Interviewer: The starting design is a 63-residue minibinder against a surface protein from Psittacicella gerlachiana.

Target, possibly one domain of the protein: MVATFAFTTFNGNLSRWDVSKVTNMSYMFFYAQKFNGYIKKWNVANVTNMEGMFKYALSFNVDIGKWDVSNVTNMKHMFAFAQSFNRNLNKWNVSQVTNMQGTFFYACAFNGNVSTWDVSKVTNMSGMFKKVPTLEVI

Starting binder: MSFRDKIKANPEAQKLFDKISKKLQDAKTPEELFKVQQKLSKSYNDKQKEILDYTVYLFLKKL

Predicted starting complex, target first:
């Protein structure tokens, strides 16, 4: 379901959507600036790619802390500029993730608990929690 | 200090911000912002992309 709700103004209830067989959710809510719809109960257990899923989702703050992300390998830019997102993610199993580049880049509200995360397979964490980009070299 | 303040304090960053803003100023939809972002990002390094992405964010907030 790549980019399915990209650029949407939709802010409704998506709980009826059966996503249990989806493997790729990259950019699903890309630029979905008003989206904060009900997706808390989605079965994401088969998803491997969440790159940019909520990039520029300016209003998104659904408690997705109980999602089974154990098969995810790519979280690049997942919450980049998701300026309202502030949920605890301490129950997420991220042990298979290899890319966390910019996962919370300029996610200025984010202060969720990630202290439990096993990031031993991550090869790129550049900009992961950057809230103010460095300008020393342009 | 905000990212906007850091841009103002760095002349090369401010120049890039102004160039990007001029290219975004006529965009009326998120899709138009993305088309400009996609075109510019092809020639930008990672630091320039950070400024690009932030500038897009500022314009997106106004829509």

How does it sit?

Designer: Mainly with its third and fourth helices against target loops rich in aromatic residues, including Phe7, Tyr31, Tyr56, Phe81 and Tyr106. Its first helix lies near the target's C-terminal stretch. All structures here are computed, and each mutation's effect is inferred from a predicted interface, not measured.

Interviewer: Mutations are numbered along the binder, and each variant builds on the best design so far, the reference. Take D53H with V56A. Asp53 forms a salt bridge with target Lys55, a backbone hydrogen bond to Tyr56 and a contact with Phe81. Val56 rests against target Tyr31 and Tyr56.

Designer: Predicted affinity is far lower, with no reliable binding pose. Losing the charge pair, shrinking a hydrophobic contact, or both could be responsible.

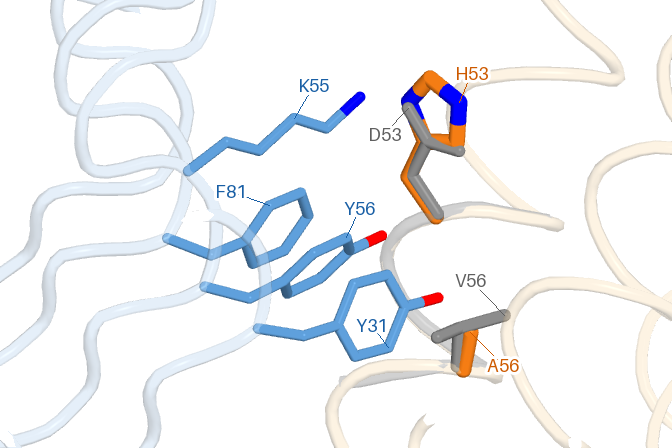
D53H and V56A overlaid on the earlier pose near Tyr31, Lys55, Tyr56 and Phe81, with old side chains gray, new ones orange and target residues blue. Throughout, dashed lines are the polar contacts of just the one model drawn; the text follows the consensus of the predictions, so the two can differ.

Interviewer: What about Q37Y, E50S and Y57F? Gln37 hydrogen-bonds to target Tyr31 and Tyr56, and Glu50 pairs with Lys130. Tyr57 lies among the target's Tyr56, Leu58, Phe81 and Tyr106 and hydrogen-bonds to Gln83.

Designer: Predicted affinity decreases sharply, and the pose becomes uncertain. Each mutation removes a polar group the interface uses, so none can be singled out.

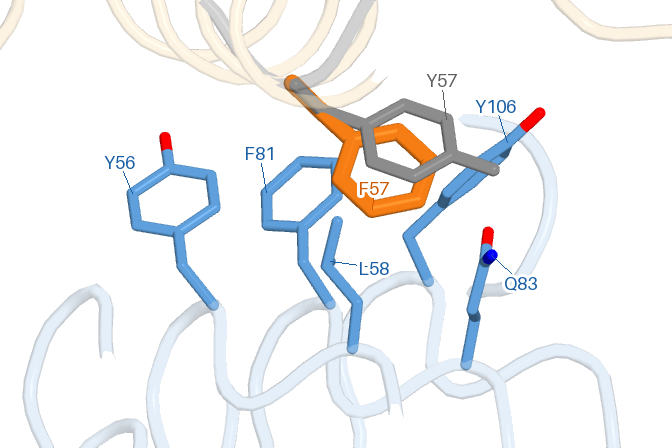
Y57F overlaid on the earlier pose, with target Tyr56, Leu58, Phe81, Gln83 and Tyr106.

Interviewer: And I7S, A13K and F34L? Ile7 and Ala13 only graze the target around Leu135, while Phe34 meets its Phe7, Phe30 and Tyr31.

Designer: The variant has much lower predicted affinity and no dependable pose. Leucine may fill that aromatic patch poorly, though serine could also weaken the binder's own helix packing.

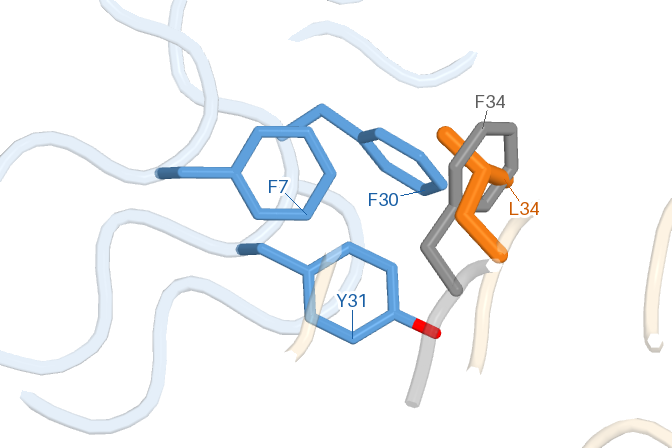
F34L beside target Phe7, Phe30 and Tyr31.

Interviewer: Next come F3W, E31Q and D46E. Phe3 touches target Tyr106 and Pro133, Glu31 touches Phe7, and Asp46 has no stable partner.

Designer: Predicted affinity increases, making this the reference. Trp3 lies against target Val132 and Pro133, Gln31 stays on Phe7, and Glu46 hydrogen-bonds to Gln101. A broader ring or a longer acidic side chain may help, but the credit is shared.

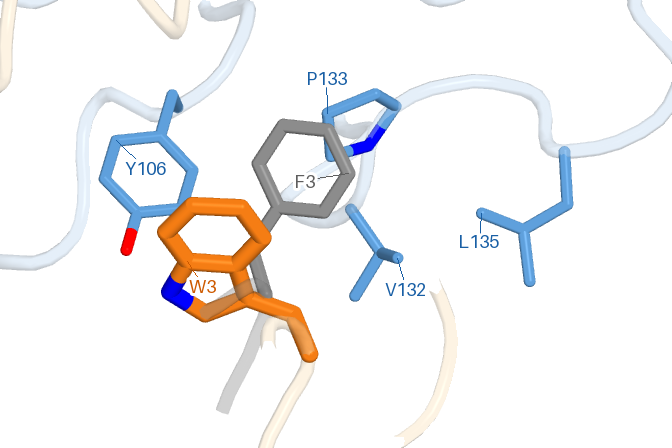
F3W with target Tyr106, Val132, Pro133 and Leu135.

Interviewer: How about F34Y with Q37M? Phe34 occupies that aromatic patch, and Gln37 bonds to the target's Tyr31 and Tyr56.

Designer: There is a large decrease in predicted affinity, and no trustworthy pose. Methionine cannot reproduce glutamine's hydrogen bonds, a plausible cause, although the added hydroxyl is not tested separately.

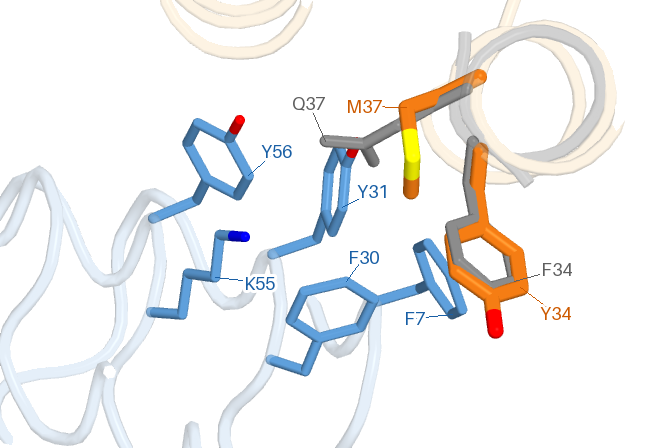
F34Y and Q37M near target Phe7, Phe30, Tyr31, Lys55 and Tyr56.

Interviewer: And L60I alone? Leu60 nestles among target Tyr31, Gln33, Tyr56 and Leu58.

Designer: Predicted affinity is lower. Isoleucine loses Leu58 while keeping the other partners. It branches closer to the backbone, so shape probably matters here as well as hydrophobicity.

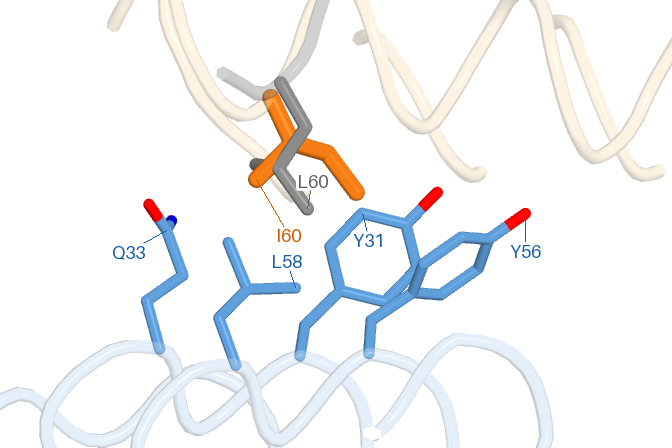
L60I among target Tyr31, Gln33, Tyr56 and Leu58.

Interviewer: What of W3K and P30L? Trp3 covers target Val132 and Pro133, and Pro30 sits against Phe7 and Tyr31.

Designer: Predicted affinity decreases steeply, and the binder has no convincing placement. Lysine offers no ring for packing, while leucine may crowd the target or alter the start of the third helix.

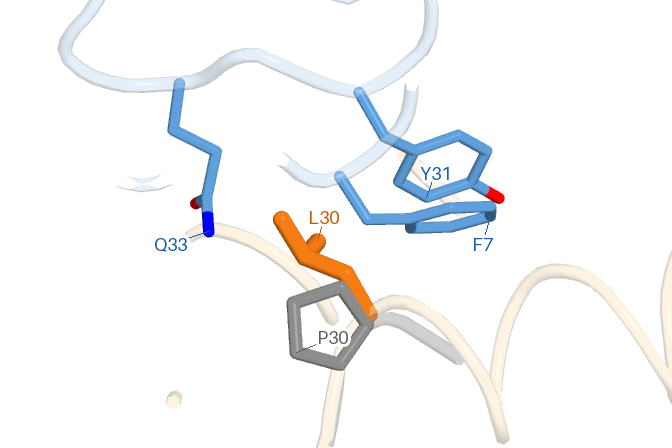
P30L overlaid on the earlier pose, with target Phe7, Tyr31 and Gln33.

Interviewer: Then E50N with L60M. Besides pairing with target Lys130, Glu50 touches Phe105 and hydrogen-bonds to Thr134. Leu60 is in the pocket we just discussed.

Designer: This pair leaves predicted affinity far lower. Asn50 keeps only Phe105, whereas Met60 retains leucine's partners, and binder Lys47 picks up target Glu136. The lost salt bridge and hydrogen bonds seem the likelier cause, though methionine may contribute.

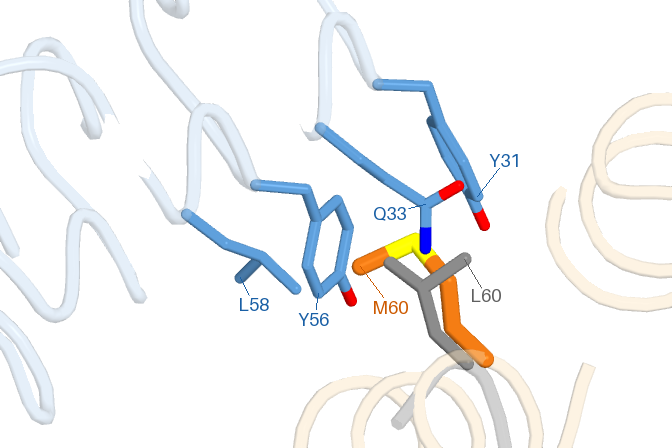
L60M with target Tyr31, Gln33, Tyr56 and Leu58.

Interviewer: Consider K47Q, E50L and D53T. Lys47 touches target Thr134, while Glu50 and Asp53 pair with Lys130 and Lys55.

Designer: Again predicted affinity is much lower, with the pose unresolved. Both target lysines lose their acidic partners, which fits the earlier losses involving these positions, though neither acid is changed alone.

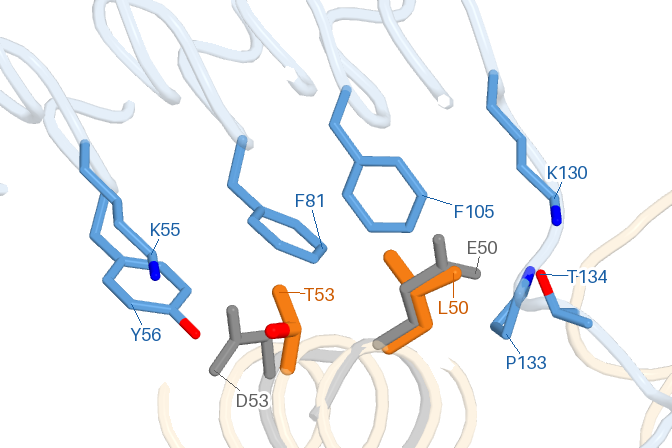
D53T and E50L overlaid on the earlier pose, with target Lys55, Tyr56, Phe81, Phe105 and Lys130.

Interviewer: What happens with K6E, E12K and E46D? Lys6 contacts target Val132, Glu12 brushes Ile138, and Glu46 bonds to Gln101.

Designer: Predicted affinity is essentially unchanged, so the reference stands. Glu6 and Lys12 make no lasting contact, and Asp46 only just reaches Gln101. That hydrogen bond looks dispensable, unless the other mutations compensate.

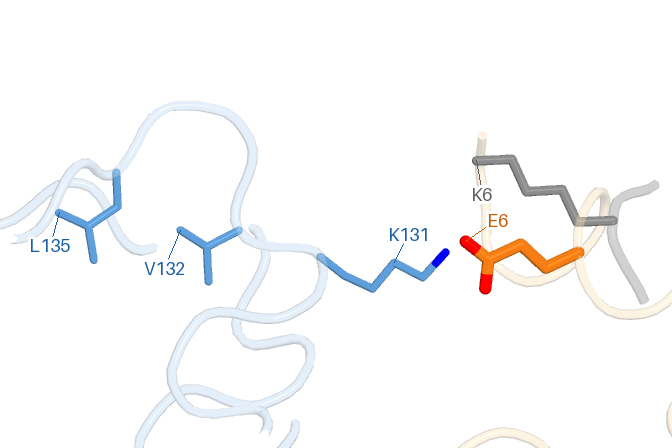
K6E near target Lys131, Val132 and Leu135.

Interviewer: Now K6E with F34Y. Lys6 lies on target Val132, and Phe34 on Phe7, Phe30 and Tyr31.

Designer: Predicted affinity is higher, and both are carried forward. Tyr34 keeps the same aromatic neighbours and Glu6 skims Val132, so the contacts don't explain the gain. Since tyrosine is tolerated here, Q37M becomes the stronger suspect in the earlier pairing.

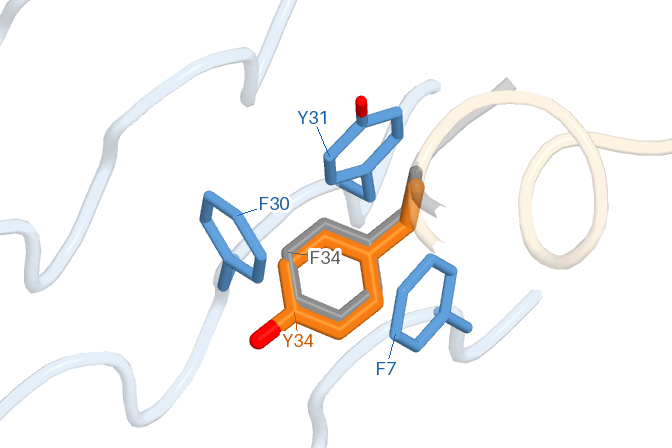
F34Y against target Phe7, Phe30 and Tyr31.

Interviewer: And A13D? Ala13, in the second helix, has no persistent contact with the target.

Designer: It increases predicted affinity and joins the reference. Asp13 makes no steady contact either, but binder Glu6 now forms a salt bridge with target Lys131. The effect may be indirect, through a small shift in the first helix.

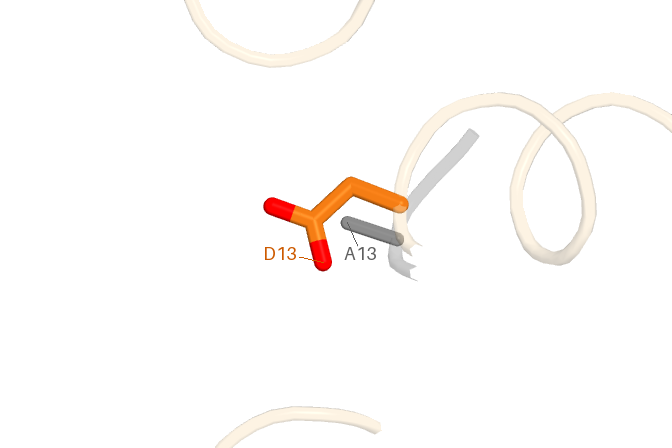
A13D, with no target residue close enough to be drawn.

Interviewer: What about L33F? Leu33 only lightly touches target Tyr31.

Designer: Predicted affinity decreases. Phe33 remains marginal to Tyr31, and binder Leu60 loses target Leu58. The bulkier ring may nudge the neighbouring helix out of place.

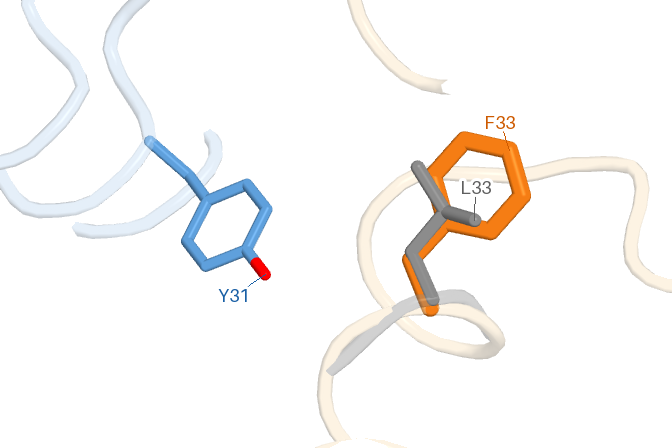
L33F beside target Tyr31.

Interviewer: And Y54N? Tyr54 leans on target Phe81 and Tyr106.

Designer: The result is lower predicted affinity. Asn54 keeps both neighbours, binder Glu50 gains Tyr106, and Leu60 adds a backbone hydrogen bond to Gln33. However, Trp3 loses target Phe105 and Lys131, and Tyr57 loses Tyr56. The large ring probably supports the surrounding packing.

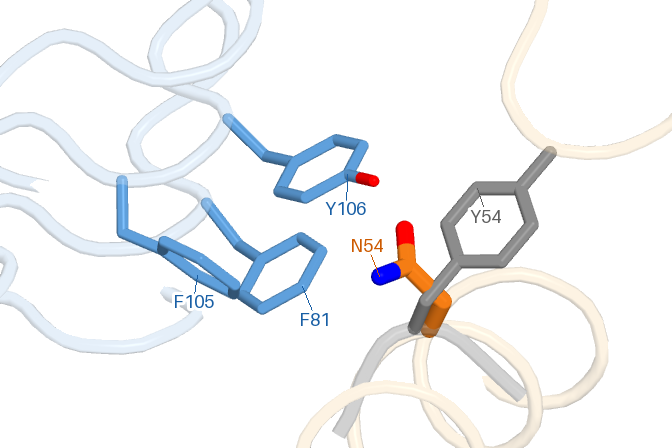
Y54N near target Phe81, Phe105 and Tyr106.

Interviewer: How does L60H fare? Leu60 sits among target Tyr31, Gln33, Tyr56 and Leu58.

Designer: Predicted affinity is lower, although His60 keeps those partners and adds a backbone hydrogen bond to Gln33. A flat, polar ring presumably suits this largely hydrophobic pocket less well. Together with isoleucine, that points to leucine's particular shape and character.

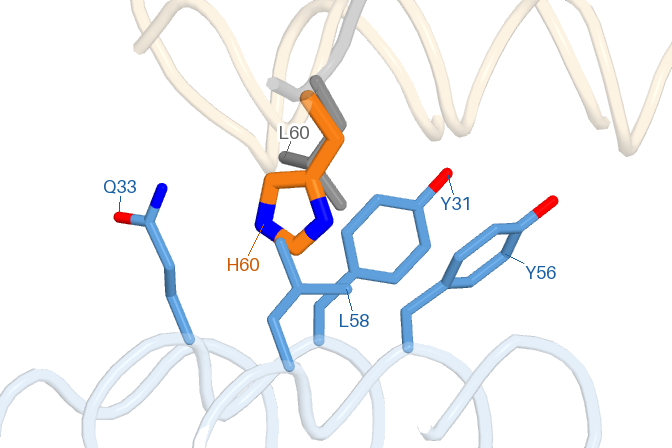
L60H among target Tyr31, Gln33, Tyr56 and Leu58.

Interviewer: And K61E? Lys61 has only glancing contact with target Leu58 and Gln83.

Designer: Predicted affinity decreases here too, and Glu61 has no regular partner. Such faint contacts explain little, though a negative charge near a helix's C-terminus can be unfavorable.

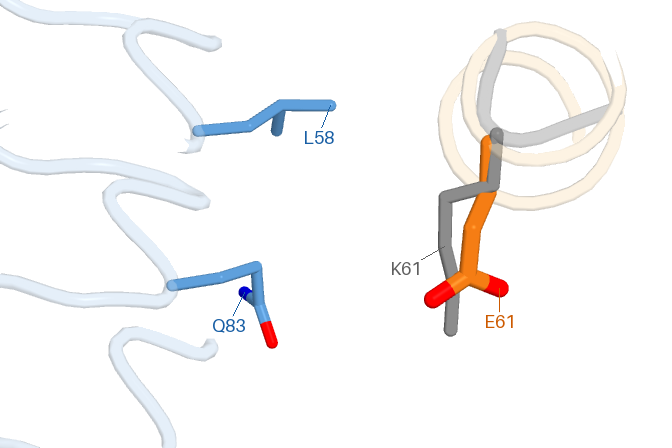
K61E near target Leu58 and Gln83.

Interviewer: Which design comes out best overall?

Designer: The one carrying F3W, K6E, A13D, E31Q, F34Y and D46E. Its predicted affinity is far higher than the starting design's, and its interface is modelled with confidence.

Final binder: MSWRDEIKANPEDQKLFDKISKKLQDAKTPQELYKVQQKLSKSYNEKQKEILDYTVYLFLKKL

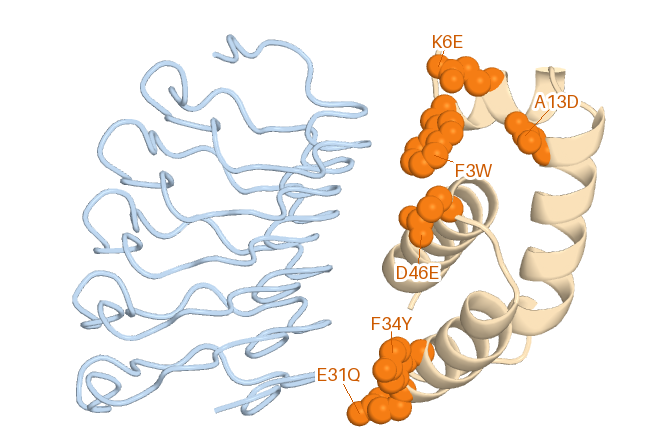
The whole final complex, target pale blue and binder pale orange, with side chains that differ from the start as orange spheres.

Interviewer: So what does this target want from a binder?

Designer: The predictions favor rings against its aromatic loops: binder Tyr34 on Phe7, Phe30 and Tyr31, Tyr54 and Tyr57 on Phe81 and Tyr106, and Trp3 on Phe105 and Tyr106. Compact Pro30 and Val56 fill in around target Tyr31, and position 60 prefers leucine.

They also favor acids facing its lysines, with binder Glu50 at Lys130, Asp53 at Lys55 and Glu6 at Lys131, plus Gln37 hydrogen-bonding to target Tyr31 and Tyr56. Much of that evidence comes from combined mutations, so individual contributions are uncertain. Away from the interface, aspartate is favored over alanine at binder position 13.

They argue against removing the acids at 50 and 53 or the amide at 37, replacing the ring at 54 with a small polar group, adding bulk at 33, reversing the charge at 61, or exchanging Leu60 for isoleucine or histidine.